Antibody substitutions against a bacterial J domain

The binder covers a mostly helical surface on a J domain-containing protein from a Gammaproteobacteria bacterium, where hydrophobic side chains lie among lysines, arginines and aspartates. It is an antibody Fv, and it meets this surface with its CDR-H3 loop and its light chain.

Target sequence: MMNLTQCYKILDIKGNEDLSKIKRAFIKVALKHHPDKTSNDLDSNQRFIEAREAYDNIMKFKKLTG

Starting design: VH: QVQLVQSGAEVKKPGASVKVSCKASGYTFTDAYIHWVRQAPGQGLEWMGWIDAKSGGTNYAQKFQGRVTMTRDTSISTAYMELSRLRSDDTAVYYCARGLGKEVEFLEMILIYWGQGTLVTVSS VL: DIQMTQSPSSLSASVGDRVTITCRASQSIDSDLNWYQQKPGKAPKLLIYAADDLESGVPSRFSGSGSGTDFTLTISSLQPEDFATYYCQQFKSSPLTFGQGTKVEIK

Modelled complex:
């Protein structure tokens, strides 16, 4: 499981952003590497999955700590 | 290249139904929602609803609840929108549009690919 | 339902002008806003997603800004091919809603 520092790196954020800015960071990475945008390139597919996992982990943390 | 190709124009009488098709290509059909958006002549865009191509689950705008049915046939990568009990103010171009988000619902709400539109004219 | 109000409804401008279109949401939508361009007889085309991110292939003269309730689409130097109607659309909550559109005409 990725730690939060790794998750922030994957989304290219510092970690002190509000929830809406974190969502925007994820949308940007997701659209850049979405399978439809990359013609199913395997590296981009893994980056999309990795970005989704990072986003989910950050959102879990933020919900628990408010 | 992602393409959404819609069925041809329709002329209908009030009280009839219309079923518009949207054939998808260039991606795995079950990976994205298909939305339906209409535009009356000289008017803006009006969202009607979406269908999840994988599950067949739907979400309709309240205005169309009870008159609209969205379906799909995954074997031919085609989505359908059927509107019943047509009125003259249902005259519009009907578009299908695809979201981008696989398994991420808010990405599905960014409508990146659009069909060419289908004119449905309802007149007595 | 979240209402989206665009201003102005229409405008005329010369090639090279800076054009600004605004969109206001009836409640906060964070940055969950898209902009679309529609030319006569054509389907809408996504220009900007998530308030300020340009879709692939969109010229850099287009930019978006804003968050919360107030959003702006700017064309820094209007070109002849920019004659179109522009729509904002929120994706914060269902139902998805569009602004009424802003028609940009070349003077």
């Amino acid at each position: 499981m990725m730690n939060l520092t790794q998750c922030y790196k994957i989304l290219d954020i510092k970690g002190n952003e509000d929830l809406s800015k974190i969502k925007r960071a994820f949308i940007k990475v997701a659209l850049k590497h979405h399978p439809d945008k990359t013609s199913n390139d395997l590296d981009s597919n893994q980056r999309f999955i990795e970005a989704r996992e990072a986003y989910d982990n950050i959102m879990k943390f933020k919900k628990l700590t408010g | 290249q992602v393409q959404l190709v819609q069925s041809g124009a329709e002329v209908k009488k009030p009280g009839a139904s219309v079923k518009v098709s949207c054939k998808a290509s260039g991606y795995t059909f079950t990976d994205a929602y298909i939305h339906w958006v209409r535009q009356a002549p000289g008017q803006g865009l009006e969202w009607m609803g979406w269908i999840d191509a994988k599950s067949g689950g739907t979400n309709y705008a309240q205005k169309f609840q009870g008159r609209v049915t969205m379906t799909r046939d995954t074997s031919i990568s085609t989505a359908y929108m059927e509107l019943s009990r047509l009125r003259s103010d249902d005259t519009a171009v009907y578009y299908c549009a695809r979201g981008l988000g696989k398994e991420v619902e808010f990405l599905e709400m960014i409508l990146i690919y659009w069909g060419q539109g289908t004119l449905v004219t309802v007149s007595s | 339902d979240i209402q989206m109000t665009q201003s102005p409804s229409s405008l005329s401008a010369s090639v090279g002008d800076r054009v600004t279109i605004t969109c206001r949401a009836s409640q906060s939508i964070d940055s969950d806003l898209n902009w679309y361009q529609q030319k006569p007889g054509k389907a809408p085309k996504l220009l900007i997603y998530a308030a300020d991110d340009l879709e692939s292939g969109v010229p850099s003269r287009f930019s978006g800004s804003g968050s919360g309730t107030d959003f702006t689409l700017t064309i820094s130097s209007l070109q002849p091919e920019d004659f179109a109607t522009y729509y904002c659309q929120q994706f914060k909550s269902s139902p998805l809603t569009f602004g009424q559109g802003t028609k940009v005409e070349i003077k």

All structures and outcomes are computed rather than measured, with each substitution's effect inferred from a modelled complex. Numbering runs sequentially along each chain. Binder residues are marked heavy or light, and all others belong to the target. Each candidate is made from, and compared with, the best design so far, called the template.

1. Do asparagine in place of heavy Gly57 and serine in place of light Asp52 give a stronger binder, a weaker binder or no change? Result: A stronger binder is predicted, and it becomes the template. In CDR-L2, light position 52 trades a salt bridge with Arg24 for a hydrogen bond. Heavy position 57, in CDR-H2, has no steady contact before or after. Neither substitution can be credited alone.

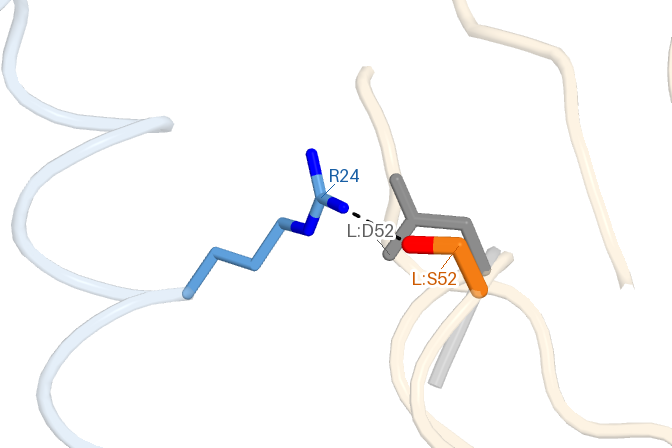
Serine in place of light Asp52 beside target Arg24, with the old side chain gray, the new one orange and the target blue. Each close-up shows one of several predicted models, with close polar atoms joined by dashes; the discussion ignores those that don't recur across predictions.

2. Do tyrosine in place of heavy Phe106 and histidine in place of heavy Tyr113 weaken or strengthen the association? Result: They are predicted to weaken it greatly. In the template's CDR-H3, heavy Phe106 rests against Lys23, Phe26, Ile27 and Tyr55, while heavy Tyr113 grazes Asp36 and Lys37. An added hydroxyl may suit the first site poorly, but this candidate cannot be reliably placed on the target.

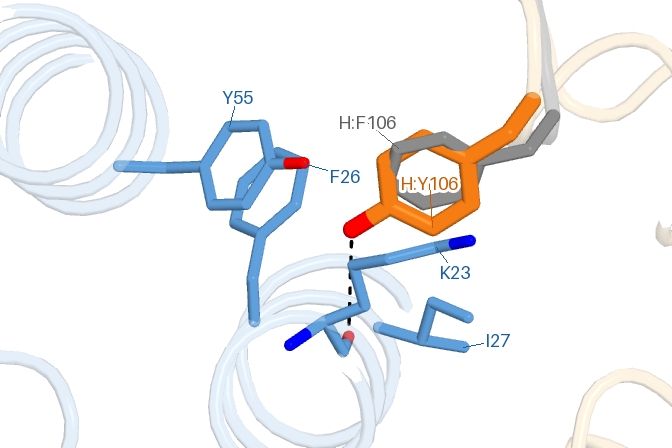
Tyrosine in place of heavy Phe106, with target Lys23, Phe26, Ile27 and Tyr55.

3. Is complex formation favoured or disfavoured by tyrosine in place of heavy Glu103 and isoleucine in place of heavy Leu107? Result: Disfavoured, in the prediction. Within CDR-H3, the tyrosine gives up glutamate's salt bridge and backbone hydrogen bond with Arg52. Leucine lies against Phe26, Ile27 and Ala30, whereas isoleucine only brushes the first two. Either loss could matter.

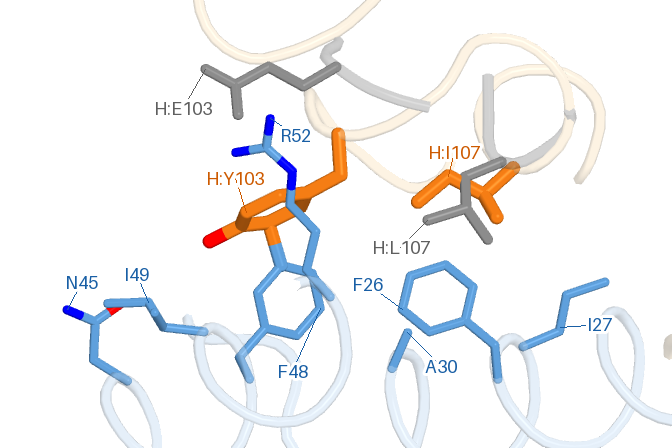
Tyrosine in place of heavy Glu103 and isoleucine in place of heavy Leu107, with target Phe26, Ile27, Ala30 and Arg52.

4. Do aspartate in place of heavy Glu103 and glycine in place of heavy Val104 impair binding? Result: Yes, predicted binding is impaired. The shorter acid keeps the backbone hydrogen bond to Arg52 but loses the salt bridge. Glycine has no side chain to replace valine's packing against Phe26 and Arg52, and it may also loosen CDR-H3.

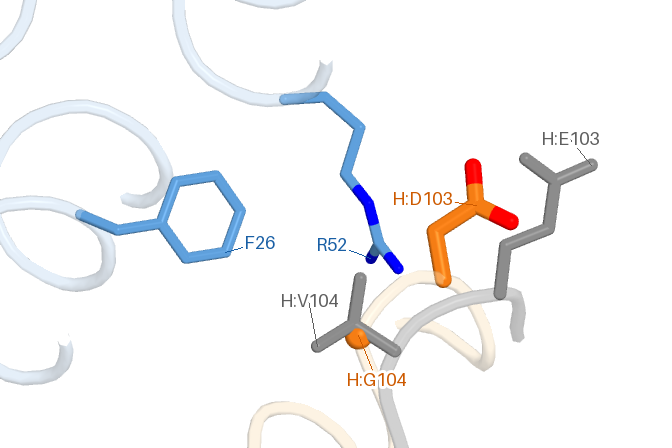
Aspartate in place of heavy Glu103 and glycine in place of heavy Val104, with target Phe26 and Arg52.

5. Can I order asparagine in place of heavy Asp31 and valine in place of heavy Ile112 without losing binding? Result: Yes, binding is expected to hold about steady, and the template stays. Heavy position 31, in CDR-H1, makes no lasting contact either way. Heavy Ile112, in CDR-H3, only skims Leu31 and Lys37, and valine still skims Leu31, so little appears to be lost.

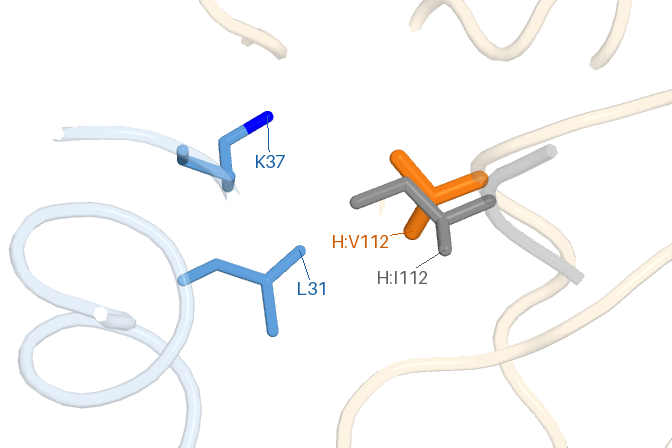
Valine in place of heavy Ile112, with target Leu31 and Lys37.

6. How does a candidate with leucine in place of both heavy Phe106 and heavy Tyr113 fare against the template? Result: It is predicted to fare worse. Heavy Leu106 still meets Lys23 but no longer packs against Phe26, Ile27 or Tyr55, suggesting that it cannot fill the ring's space. Heavy position 113 also loses its faint contacts, and light Asp30 leaves Ser20.

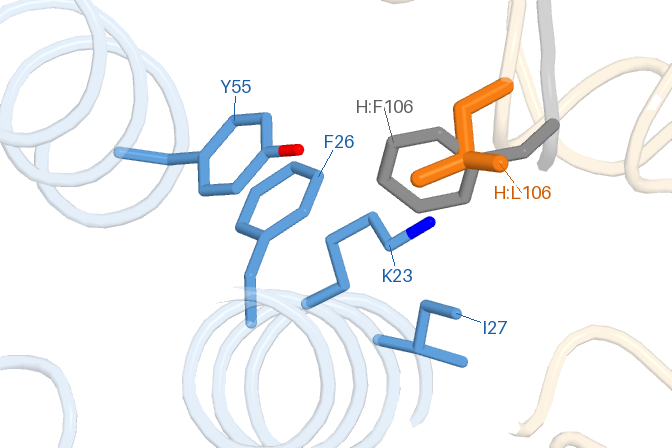
Leucine in place of heavy Phe106, with target Lys23, Phe26, Ile27 and Tyr55.

7. Where does isoleucine in place of heavy Phe106 belong: stronger binder, weaker binder or no change? Result: Weaker binder, as modelled. Isoleucine retains Lys23 and Ile27 but loses the aromatic Phe26 and Tyr55. This lone substitution suggests that hydrophobicity is not enough here, and that the ring's size and flat shape matter.

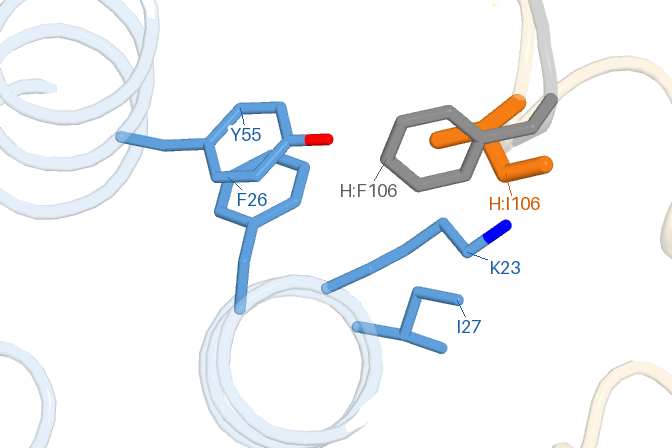
Isoleucine in place of heavy Phe106, with target Lys23, Phe26, Ile27 and Tyr55.

8. Do valine in place of heavy Leu107 and tyrosine in place of light Asp32 weaken or strengthen the association? Result: They weaken the modelled association. The smaller valine keeps Ile27 and picks up Leu31, but leaves Phe26 and Ala30. In CDR-L1, the neutral tyrosine loses aspartate's salt bridge to Lys23. Heavy Glu105 pairs with that lysine instead, apparently without making up the losses.

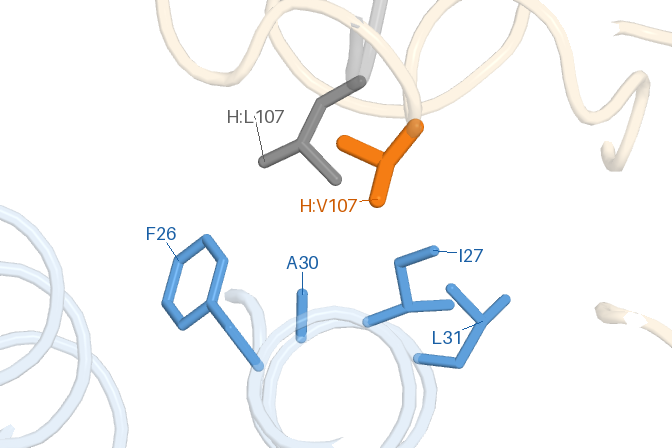
Valine in place of heavy Leu107, with target Phe26, Ile27, Ala30 and Leu31.

9. Is complex formation favoured or disfavoured by asparagine in place of heavy Asp31 and alanine in place of light Ser94? Result: Favoured, in the prediction, and both enter the template. Neither position, in CDR-H1 and CDR-L3 respectively, steadily touches the target before or after, so direct contacts do not explain the gain. Elsewhere, heavy Leu100 gains packing against Ala30 and Lys37, while heavy Glu103 exchanges its backbone hydrogen bond to Arg52 for a hydrogen bond to His34.

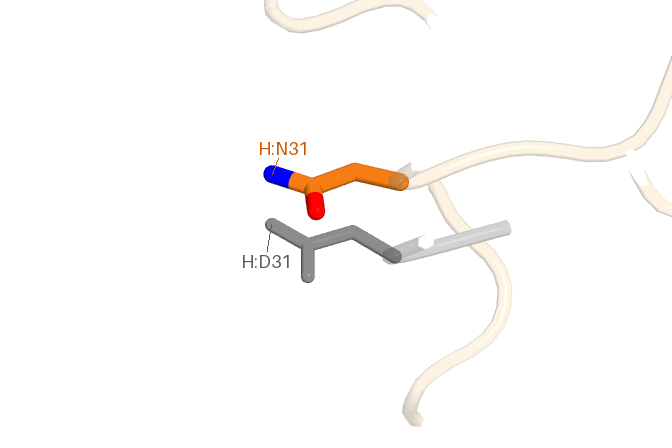
Asparagine in place of heavy Asp31, with no target residue near enough to draw.

10. Do serine in place of heavy Val104 and lysine in place of light Tyr49 impair binding? Result: Yes, predicted binding is severely impaired. In the template, the framework residue light Tyr49 covers Ile27, Lys28 and Leu31, and heavy Val104 meets Phe26 and Arg52. Lost nonpolar packing or a positive charge near Lys28 could be responsible, but the new complex is too uncertain to tell.

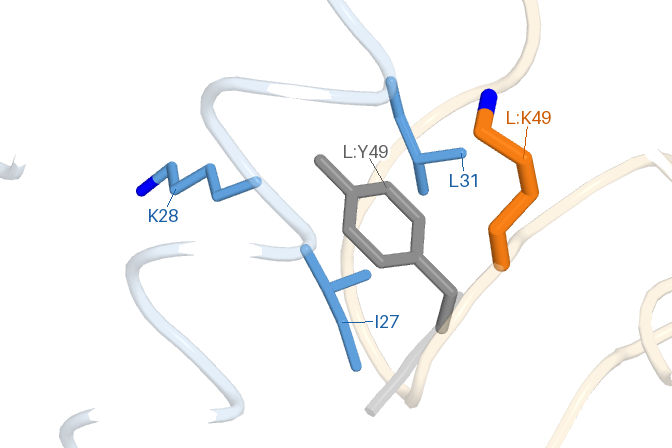
Lysine in place of light Tyr49, with target Ile27, Lys28 and Leu31.

11. Can I order isoleucine in place of heavy Leu107 and asparagine in place of heavy Ile112 without losing binding? Result: No, binding is expected to drop sharply. Isoleucine, which branches nearer the backbone than leucine, keeps Phe26 and Ile27 but misses Ala30 and Phe48. The polar asparagine gives up packing against Leu31, and heavy Leu100 loses Ala30 and Lys37. Hydrophobic coverage seems to thin at several points together.

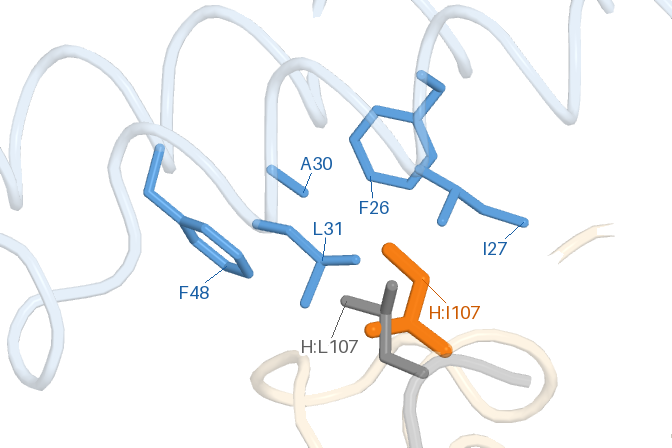
Isoleucine in place of heavy Leu107, with target Phe26, Ile27, Ala30, Leu31 and Phe48.

12. How does a candidate with asparagine in place of heavy Ile110 and tyrosine in place of light Phe91 fare against the template? Result: It is predicted to fare far worse. Both original residues, in CDR-H3 and CDR-L3, press against Ile27. Their replacements bring polar groups that may be costly to bury there, though no dependable arrangement of the complex emerges to confirm this.

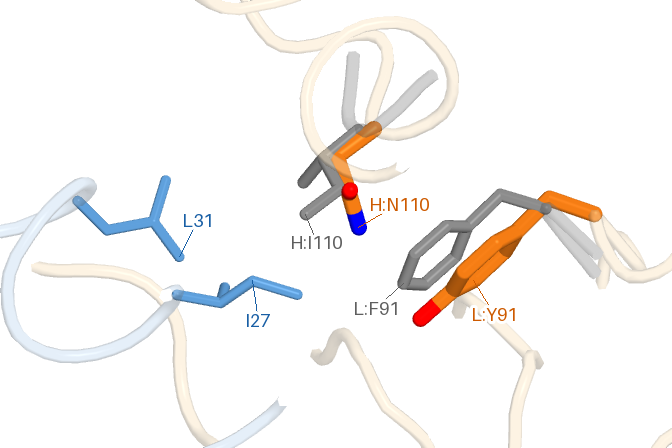
Asparagine in place of heavy Ile110 and tyrosine in place of light Phe91, with target Ile27 and Leu31.

13. Does tyrosine in place of heavy Val104 give a stronger binder, a weaker binder or no change? Result: A stronger binder is predicted, and it becomes the template. Tyrosine keeps valine's contacts with Phe26 and Arg52, extends to Tyr55 and Asp56, and forms a hydrogen bond with Asp56. The gain belongs to this one substitution, probably because a large ring with a polar tip suits both aromatic and acidic neighbours. Nearby, heavy Glu103 leaves His34 and forms a salt bridge with Arg52, while approaching the like-charged Asp56.

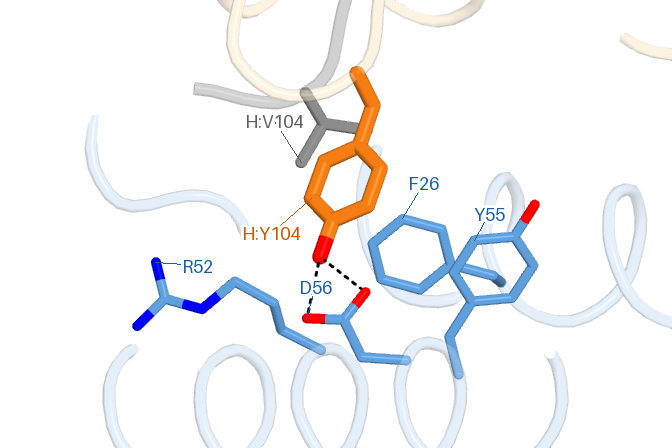
Tyrosine in place of heavy Val104, with target Phe26, Arg52, Tyr55 and Asp56.

14. Do tyrosine in place of heavy Arg98 and alanine in place of light Asp53 weaken or strengthen the association? Result: They greatly weaken the modelled association. In CDR-H3, tyrosine touches Asp36 and hydrogen-bonds to it, but cannot reproduce arginine's salt bridge. In CDR-L2, alanine forfeits salt bridges with Arg24 and Lys28. Charge pairing probably matters, although the two effects cannot be separated.

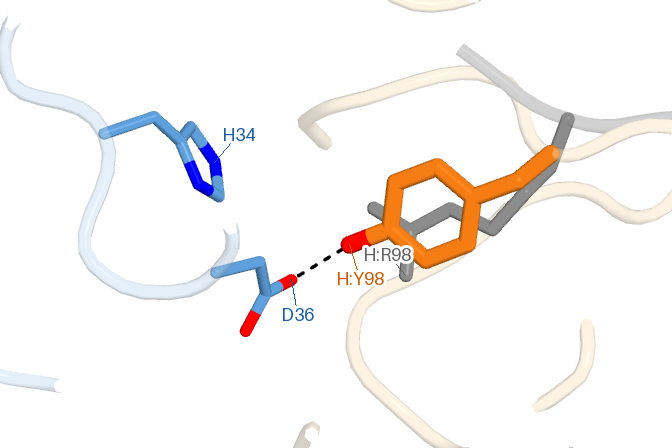
Tyrosine in place of heavy Arg98, with target His34 and Asp36.

15. Is complex formation favoured or disfavoured by aspartate in place of heavy Glu103 and glycine in place of heavy Tyr104? Result: Strongly disfavoured, in the prediction. Aspartate keeps the salt bridge to Arg52 this time, while glycine loses all of tyrosine's contacts with Phe26, Arg52, Tyr55 and Asp56. That points toward the missing ring, without isolating it as the cause.

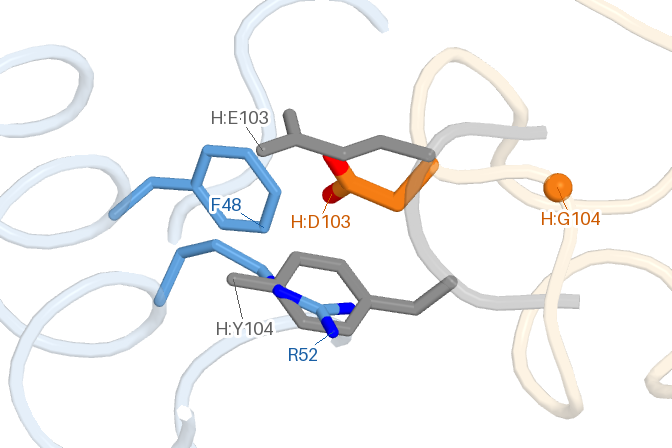
Aspartate in place of heavy Glu103 and glycine in place of heavy Tyr104, with target Phe48 and Arg52 and the old binder overlaid on the new pose.

16. Does glutamine in place of heavy Phe106 impair binding? Result: Yes, computed binding is impaired. Glutamine still lies against Lys23 and Ile27 and adds a hydrogen bond to Tyr55, but loses packing against Phe26 and Tyr55. The polar bond appears to be a poor exchange for contact between rings.

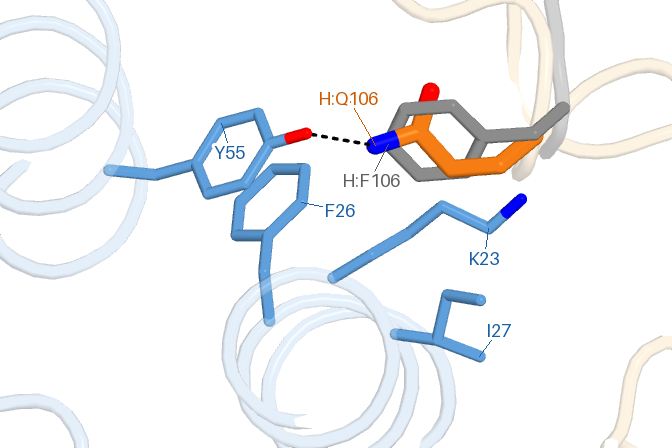
Glutamine in place of heavy Phe106, with target Lys23, Phe26, Ile27 and Tyr55.

17. Can I order phenylalanine in place of heavy Tyr104 and tyrosine in place of heavy Phe106 without losing binding? Result: No, binding is expected to fall steeply. The pair effectively moves a hydroxyl from one ring to the other. Heavy Phe104 keeps Phe26, Arg52 and Tyr55 but loses Asp56, including the hydrogen bond. Heavy Tyr106 hydrogen-bonds to Tyr55 instead of packing against it. Hydroxyl placement seems important at one or both sites.

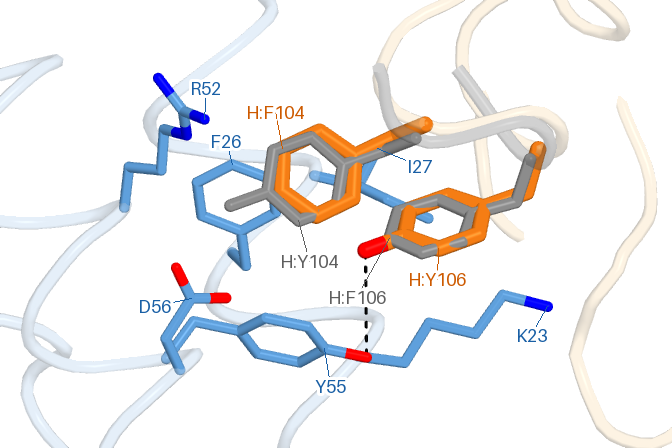
Phenylalanine in place of heavy Tyr104 and tyrosine in place of heavy Phe106, with target Lys23, Phe26, Ile27, Arg52, Tyr55 and Asp56.

The best design is candidate 13, whose interface is confidently modelled and whose predicted binding is far better than the starting design's. It carries heavy Asn31, heavy Asn57, heavy Tyr104, light Ser52 and light Ala94.

Final design: VH: QVQLVQSGAEVKKPGASVKVSCKASGYTFTNAYIHWVRQAPGQGLEWMGWIDAKSGNTNYAQKFQGRVTMTRDTSISTAYMELSRLRSDDTAVYYCARGLGKEYEFLEMILIYWGQGTLVTVSS VL: DIQMTQSPSSLSASVGDRVTITCRASQSIDSDLNWYQQKPGKAPKLLIYAASDLESGVPSRFSGSGSGTDFTLTISSLQPEDFATYYCQQFKSAPLTFGQGTKVEIK

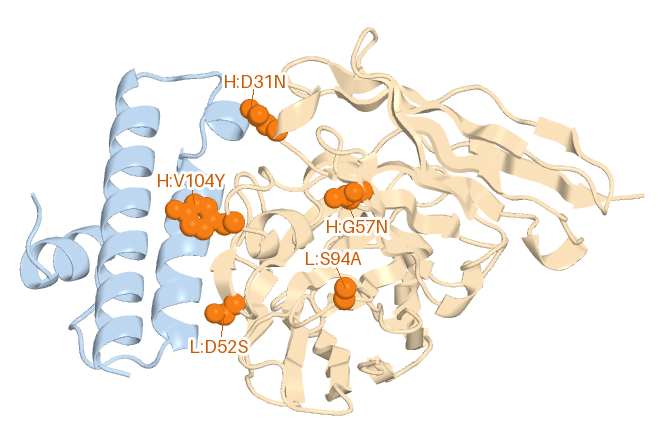
The whole final complex, with the target pale blue, the binder pale orange and side chains that differ from the start as orange spheres.

What does this target want from a binder? The predictions favour close hydrophobic packing over Phe26, Ile27, Ala30 and Leu31. The clearest preferences are phenylalanine at heavy position 106, reaching Phe26 and Tyr55, and tyrosine at heavy position 104, extending to Asp56. Paired substitutions also support keeping heavy Leu107, heavy Ile110, light Tyr49 and light Phe91, though less directly.

Around that patch, the predictions favour complementary charges: heavy Arg98 for Asp36, heavy Glu103 for Arg52, light Asp32 for Lys23, and light Asp53 for Arg24 and Lys28. Light position 52 can do without its charge. They argue against aliphatic or polar replacements for heavy Phe106, and against combinations that put glycine at heavy position 104, place valine or isoleucine at heavy position 107, bring new polar groups toward Ile27, or remove several salt bridges at once.